Binder design against an MRG domain-containing protein

The target was an MRG domain-containing protein from Panagrolaimus.

Target sequence: MLQTVQSVPNLEEKTSVESFLKKYMEEKKGFKQLCPGHPAADAMIECFLEQLKLDFNMNLMVYLKKEEMKQCLEIFNTKRAAKDETEVTMEEMTELYEKEENRMKLFENPGINFADIYGVLHFARILQSGYDDYEDELPVGDNLPIMLIHDLLSYAENFTSEYA

Starting minibinder, 73 residues: MSFSFFSRSSSHHHHFLRFLVEVYEAILEVLRDELEEAREEDGDDDREEIIEEFEEAIEQFQKWKESMEKLMQ

A model of the two together, with the target as the first chain:
Amino acid sequence: MLQTVQSVPNLEEKTSVESFLKKYMEEKKGFKQLCPGHPAADAMIECFLEQLKLDFNMNLMVYLKKEEMKQCLEIFNTKRAAKDETEVTMEEMTELYEKEENRMKLFENPGINFADIYGVLHFARILQSGYDDYEDELPVGDNLPIMLIHDLLSYAENFTSEYA
Amino acid sequence: MSFSFFSRSSSHHHHFLRFLVEVYEAILEVLRDELEEAREEDGDDDREEIIEEFEEAIEQFQKWKESMEKLMQ
Repeated sequence: MLQTVQSVPNLEEKTSVESFLKKYMEEKKGFKQLCPGHPAADAMIECFLEQLKLDFNMNLMVYLKKEEMKQCLEIFNTKRAAKDETEVTMEEMTELYEKEENRMKLFENPGINFADIYGVLHFARILQSGYDDYEDELPVGDNLPIMLIHDLLSYAENFTSEYA
Repeated sequence: MSFSFFSRSSSHHHHFLRFLVEVYEAILEVLRDELEEAREEDGDDDREEIIEEFEEAIEQFQKWKESMEKLMQ
């Protein structure tokens, strides 16, 4: 109980998910190691990273602890207040998150980009959690999105000292 | 990492798989557009080889997408 309440990371001075993904793409440009020889390799990887940012923005709160959810809601409501929109309560947020269509409406407008605010810890938590749930059922072999997930998690290890 | 308050609820049960399906579909759209452009080019000596590469990729990503969709049923 107490340990779960106390684990809210400080968001300041962390490498943002947006910056992390930009660095990743710059390092992987011309990706012969991950997708050798395919004429659309860079486009496919860019497409994957853009889908990943959308997913992160739409689903971050699903993977937050209760106290982190409170932090996230405060950030969200600050952005809404700047646009003269009413606050959303924790109860309202919880109810809205029950359906994917509600999440899409809520975050498309006002257009909040949590990838600029949250960092590698939360990104890795989401990605690792999803992978762990389905690891034994995922296809083996050269599945490009799965290979990119592994490579992204490996690259994220370079940033773990920020959370020491 | 601990799961959040919302993880493991029935409404969020297949989030990761749904993400993968969306990725495969987005990649398929790119590949299908590239295939159509390759089929419309005249005079390229490598045209047939390029078309085959895109057709094979489309088939493979379609199979992976279908595999993820089965896991969600």

All structures and binding effects described here were computed, and none was measured.

Round 1 tried F16M+L71E, and the modelled complex appeared less stable than that of the starting design, which remained the reference, the best design so far. In the binder's first helix, F16 had rested against target G130, Y131, Y134, L138 and I149, whereas methionine reached only G130 and Y134. In the second helix, L71E gave up a contact with target E137 and introduced a like charge. Either the missing ring or the added acid could have been responsible.

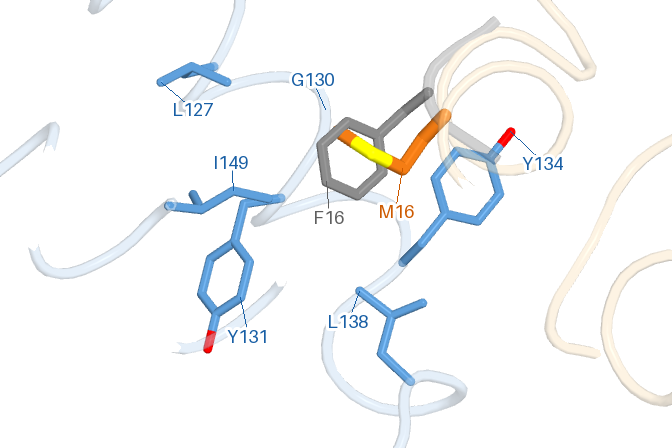
F16M with target G130, Y131, Y134, L138 and I149, showing the old side chain in gray, the new one in orange and the target's residues in blue. Only one of the repeated predictions is pictured each time, with dashes for its possible hydrogen bonds; a bond that most other predictions lack is treated as absent in the text.

In round 2, the F3M+F54P variant roughly preserved the predicted interaction, and the reference stayed. The new loop methionine met target K65, while proline in the second helix lost the phenylalanine's contacts with target H38, P39 and A40. The binder also shifted, bringing its F5 against target M69 and T94, so gains along the loop may have offset the loss.

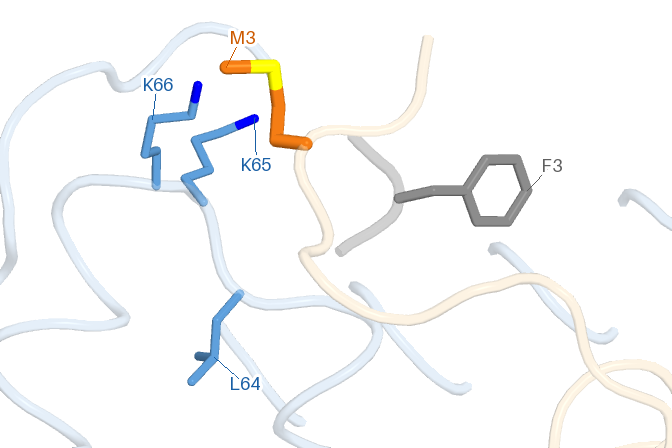
F3M near target L64, K65 and K66, with the old binder laid onto the new pose.

Round 3 brought H15Q+E34F, which was predicted to outperform the reference and replaced it. Binder H15 had hydrogen-bonded to target Y63. Glutamine, whose amide can both donate and accept, bonded instead to target D55 and R103 while lying against N59, V62 and Y63. Farther along the first helix, E34 had made no lasting contact, but phenylalanine covered target A40 and A43, a small nonpolar patch. Both swaps made chemical sense, and their contributions could not be separated.

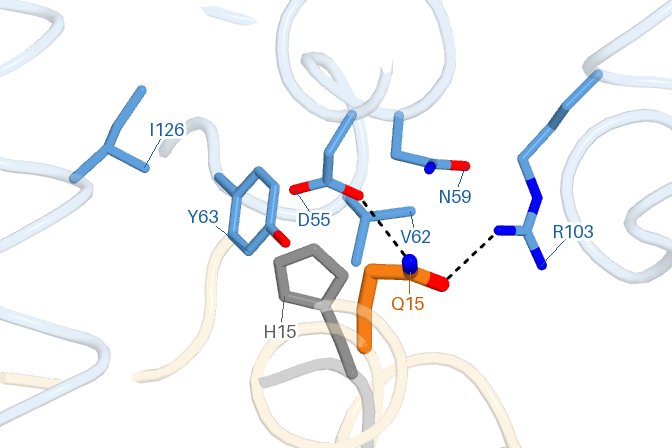
H15Q among target D55, N59, V62, Y63 and R103.

In round 4, L20A+E22V was a large step backward in predicted binding. Binder L20 had only grazed target L138, P145 and I149, and E22 had sat near the like charge of target E100. The variant could not be placed reliably on the target. Removing a repulsion and trimming a light contact would seem mild, so the old contacts did not explain a drop this large.

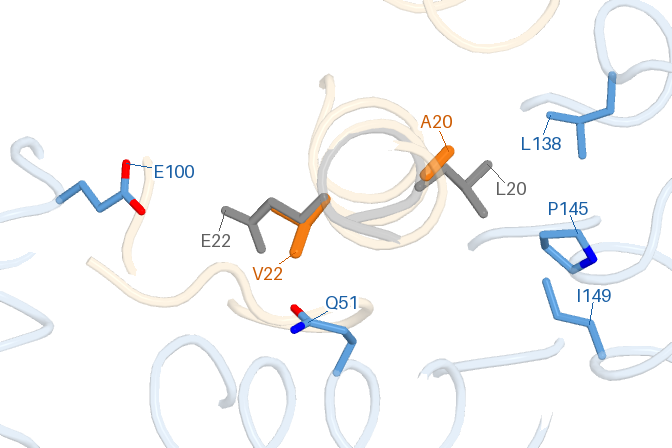
L20A+E22V laid onto the earlier design's pose, near target Q51, E100, L138, P145 and I149.

Round 5 tested H13F+Q15T+I27V, which came out far behind the reference in the predictions. Binder H13 had bonded through its backbone to target Y134, Q15 to target D55 and R103, and I27 had leaned on target M44. No dependable bound arrangement emerged for the variant. Threonine may have been too short to replace glutamine, and it also suits helices less well, but the other swaps remained suspects.

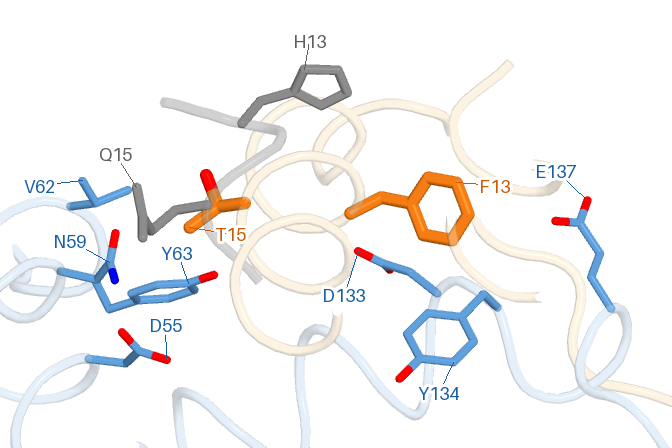
Q15T and H13F with target D55, N59, V62, Y63 and Y134.

For F19Y+A57V, in round 6, expected binding was far weaker than the reference's. Binder F19 had nestled among target F48, Q51, L52 and D55. Tyrosine kept L52 and D55 and reached target L127, but lost F48 and Q51. In the second helix, valine firmed up a faint contact with target H38. A plausible reading was that the site around F19 accommodated a hydroxyl poorly, since burying a polar group is costly without a partner.

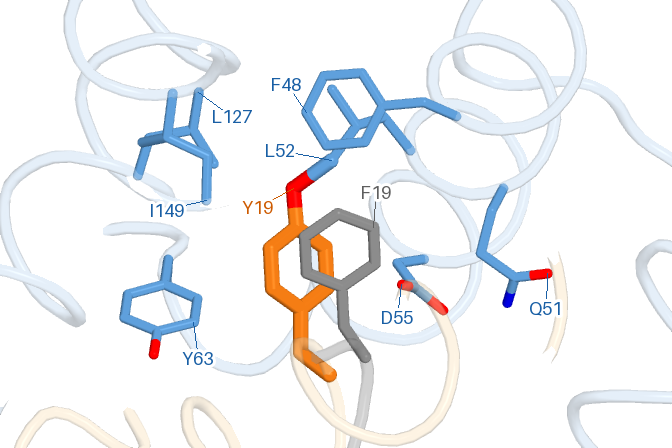
F19Y among target F48, Q51, L52, D55 and L127.

Carrying S4A+W64Q, the modelled complex of round 7 appeared less stable than the reference. Alanine lacked the hydroxyl with which binder S4 had bonded to the backbone of target V62, and neighboring binder F5 lost contacts too. In the second helix, W64 had spread over target P139, D142 and N143, while glutamine offered only a hydrogen bond to N143. This round alone could not show which loss mattered.

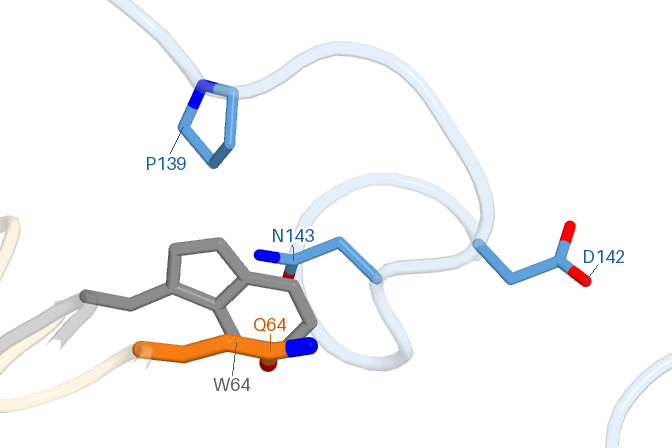
W64Q beside target P139, D142 and N143.

In the F6N+F19V variant of round 8, the predicted interaction was greatly weakened. The binder's loop residue F6 had touched target M61, V62, M69, T94 and Y97, and asparagine held none of them. Valine at position 19 kept only target D55, losing F48, Q51 and L52. As in round 6, a large drop accompanied the replacement of F19, here perhaps because valine was too small to fill the site.

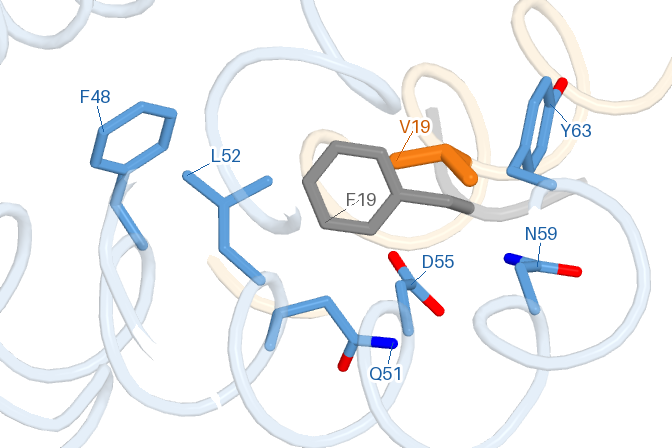
F19V with target F48, Q51, L52 and D55.

Round 9 introduced F5W+L17A+F19A, and the reference was predicted to remain by far the better binder. Binder F5 had lain against target K66, M69, M90 and T94, L17 against target Y134, and F19 in its site by target F48 and L52. The variant's placement was too uncertain to assign new contacts. The alanines stripped nonpolar surface from the first helix, a likely cost, though the bulkier tryptophan could also have contributed.

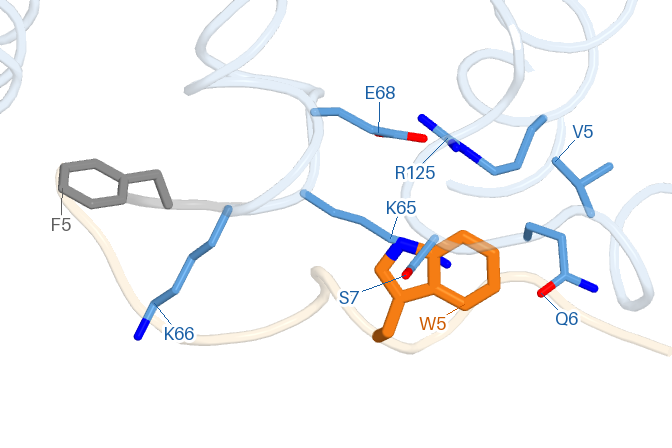
F5W laid onto the earlier design's pose, near target K65, K66, E68 and R125.

In terms of computed binding, M1R+F34N in round 10 was a step backward. Binder M1 had contacted target K65, whereas arginine merely brushed target D133. Asparagine at position 34 lost target A43 and scarcely reached A40. Alanine side chains offer an amide no hydrogen bond, so the result fitted a preference for a large nonpolar residue there, without isolating it.

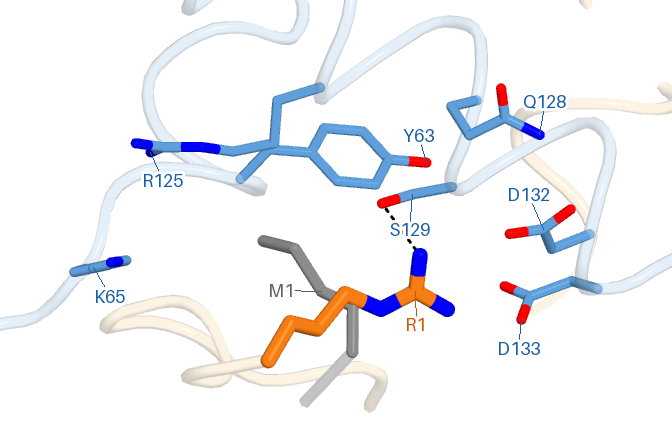
M1R with target K65, R125, D132 and D133.

Round 11 tested F5E+Q15L+W64Q, which came out about level in the predictions and was not kept. Glutamate lost the hold that binder F5 had on the target. Leucine stayed against target N59, V62 and Y63 without the bonds to D55 and R103, and binder Q64 bonded to the backbone of target D142. The contacts did not explain why so much loss cost so little, but neither the F5 ring nor the Q15 hydrogen bonds seemed indispensable.

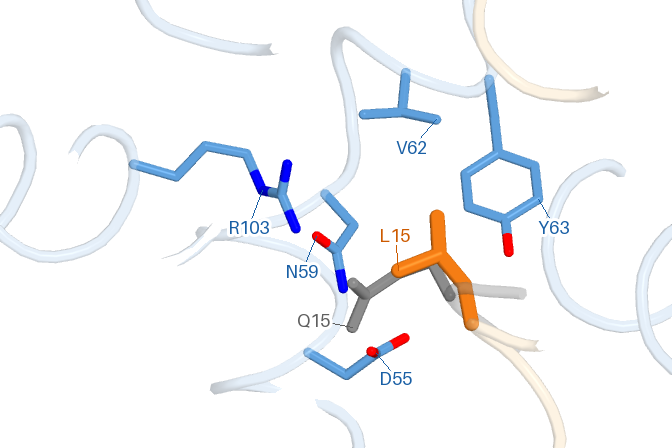
Q15L among target D55, N59, V62, Y63 and R103.

For F19V+L31A, in round 12, binding was expected to be much weaker than the reference's. Both swaps shrank nonpolar side chains on the first helix, where F19 had engaged target F48, Q51, L52 and D55, and L31 had met target M44. The variant gave no trustworthy docked structure. F19V had now accompanied a large drop with different partner swaps, which strengthened the case for phenylalanine at this position.

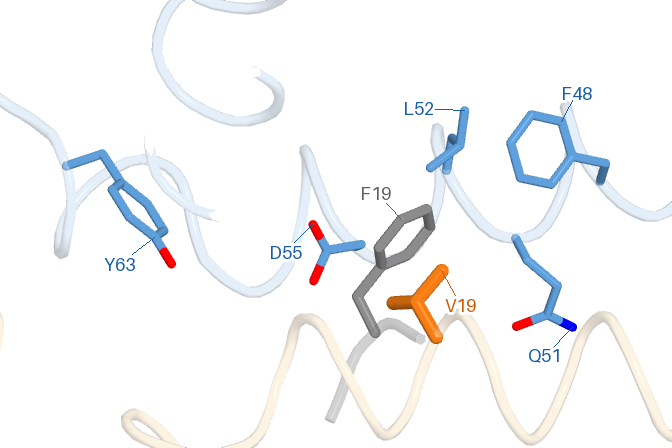
F19V near target F48, Q51, L52, D55 and Y63.

With F34M+E53I, in round 13, the computed complex appeared less stable than the reference. Methionine retained target A40 but not A43. Isoleucine in the second helix reached target H38 and P39, where glutamate had made no steady contact, while binder S4 and F5 lost backbone partners on the target. The new packing apparently did not compensate, and a flexible methionine may have covered the alanine patch less well than a ring.

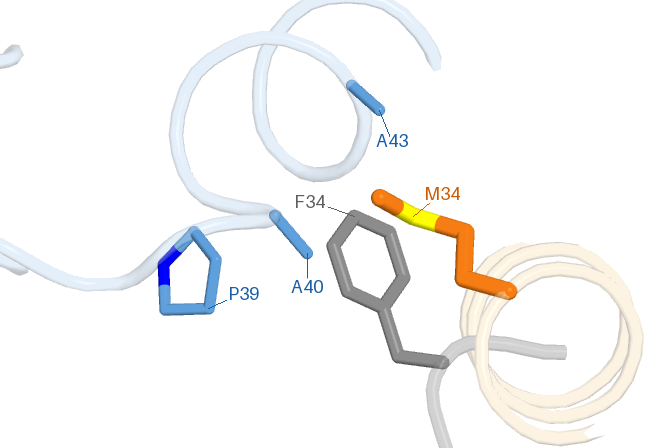
F34M beside target P39, A40 and A43.

In round 14, the F6L+W64Q variant left the predicted interaction about unchanged, and the reference stood. Leucine did not keep the broad contacts of binder F6, while glutamine bonded to the backbone of target D142 and rested on N143. Both aromatic side chains therefore looked replaceable. In hindsight, W64Q alone seemed an unlikely explanation for round 7, as did the lost F6 contacts for round 8.

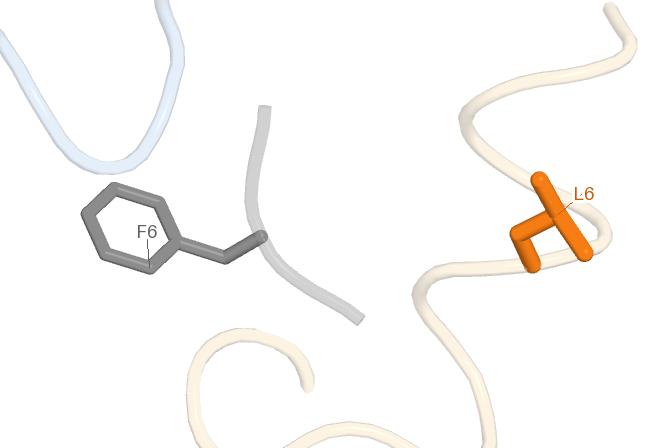
F6L with the old binder laid onto the new pose and no target residue close enough to be drawn.

Round 15 made F16Y+I27W+E53A, which left the reference much the better binder by prediction. Tyrosine kept the contacts of binder F16 with target G130, Y131, Y134 and I149, and position 53 had no stable contact before or after. Where I27 had touched only target M44, tryptophan also bonded to that residue's backbone and reached target F48, L144, P145 and L148. However, the binder moved and lost loop contacts, suggesting that added bulk had disturbed the fit.

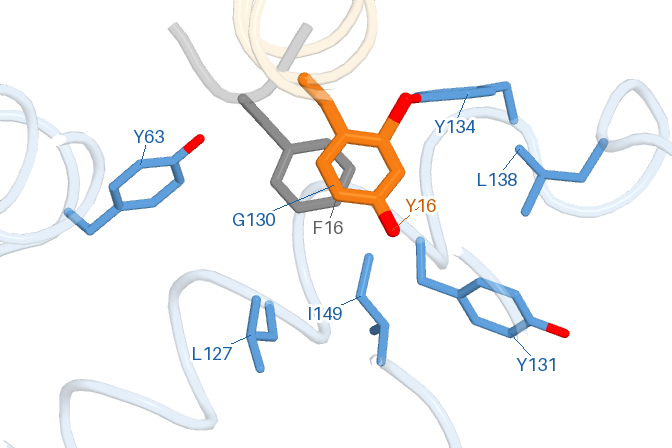
F16Y among target G130, Y131, Y134 and I149.

In round 16, S10V+H12P+S67Y was an improvement in predicted binding and became the reference. Neither serine had engaged the target steadily. Valine in the loop now met target V62 and E98, and tyrosine in the second helix lay against target E137 and P139, bonding to the E137 backbone. Proline gave up the histidine's hydrogen bonds to target Y97, E98 and R103 and sat against V62 and Y63. Proline often suits the start of a helix, so it may have steadied the first one, but no swap could be credited alone.

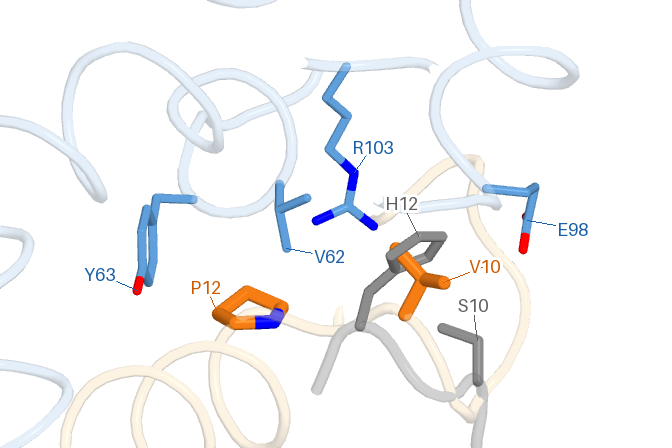
H12P and S10V near target V62, Y63, E98 and R103, with the old binder laid onto the new pose.

Round 17 tested F6N+V10I+F61Y, which was predicted to be about level with the new reference and was not adopted. Asparagine again lost the contacts of binder F6, although binder F5 took over target M61 and Y97. Isoleucine kept target E98 but not V62. Binder F61 had rested on target L144 and P145, while tyrosine touched M44 and P145 and bonded to the backbones of D142 and L144. Gains and losses may have cancelled.

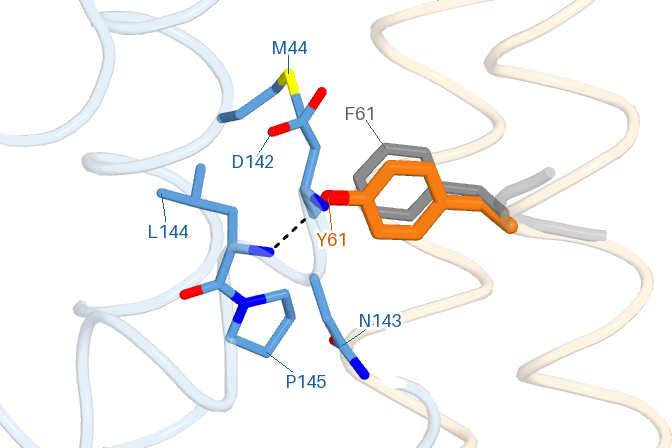
F61Y with target M44, D142, N143, L144 and P145.

The best design overall came from round 16. It carried S10V+H12P+H15Q+E34F+S67Y and was predicted to bind better than the start, with a confidently modelled interface.

Final sequence: MSFSFFSRSVSPHHQFLRFLVEVYEAILEVLRDFLEEAREEDGDDDREEIIEEFEEAIEQFQKWKEYMEKLMQ

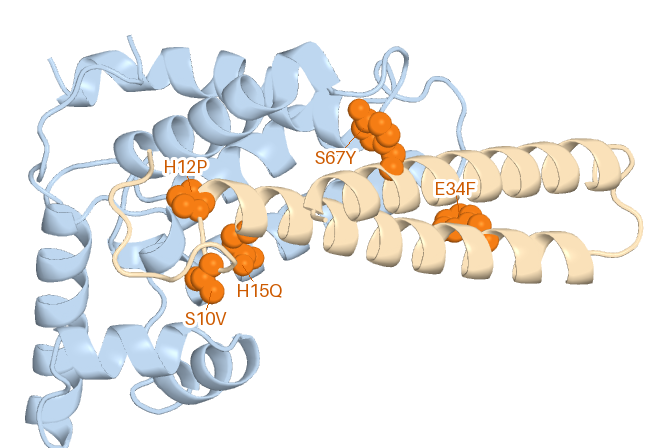
The whole final complex, with the target pale blue, the binder pale orange and the side chains that differ from the start as orange spheres.

Against this target, the predictions favored a closely fitting nonpolar face on the binder's first helix. The strongest case was for phenylalanine at position 19, against target F48, Q51, L52 and D55. Every variant with tyrosine, valine or alanine there fared far worse, although each carried other swaps. Binder F16, L17, L20, V23, I27 and L31 extended that face, and variants that shrank or enlarged its residues lost ground. At position 34, designs with phenylalanine over target A40 and A43 did better than those with glutamate, asparagine or methionine.

Around that core, the favored design had glutamine at binder position 15 facing target D55 and R103, with leucine tolerated in one combination. It also had compact nonpolar residues at positions 10 and 12 against target V62, and tyrosine at 67 against target E137 and P139. Binder F5, F6, F54, F61 and W64 made contacts, yet each was replaced in some combination at little predicted cost. The predictions thus favored adding contacts at the edges of the interface while avoiding cavities, extra bulk and buried hydroxyls along the middle of the first helix.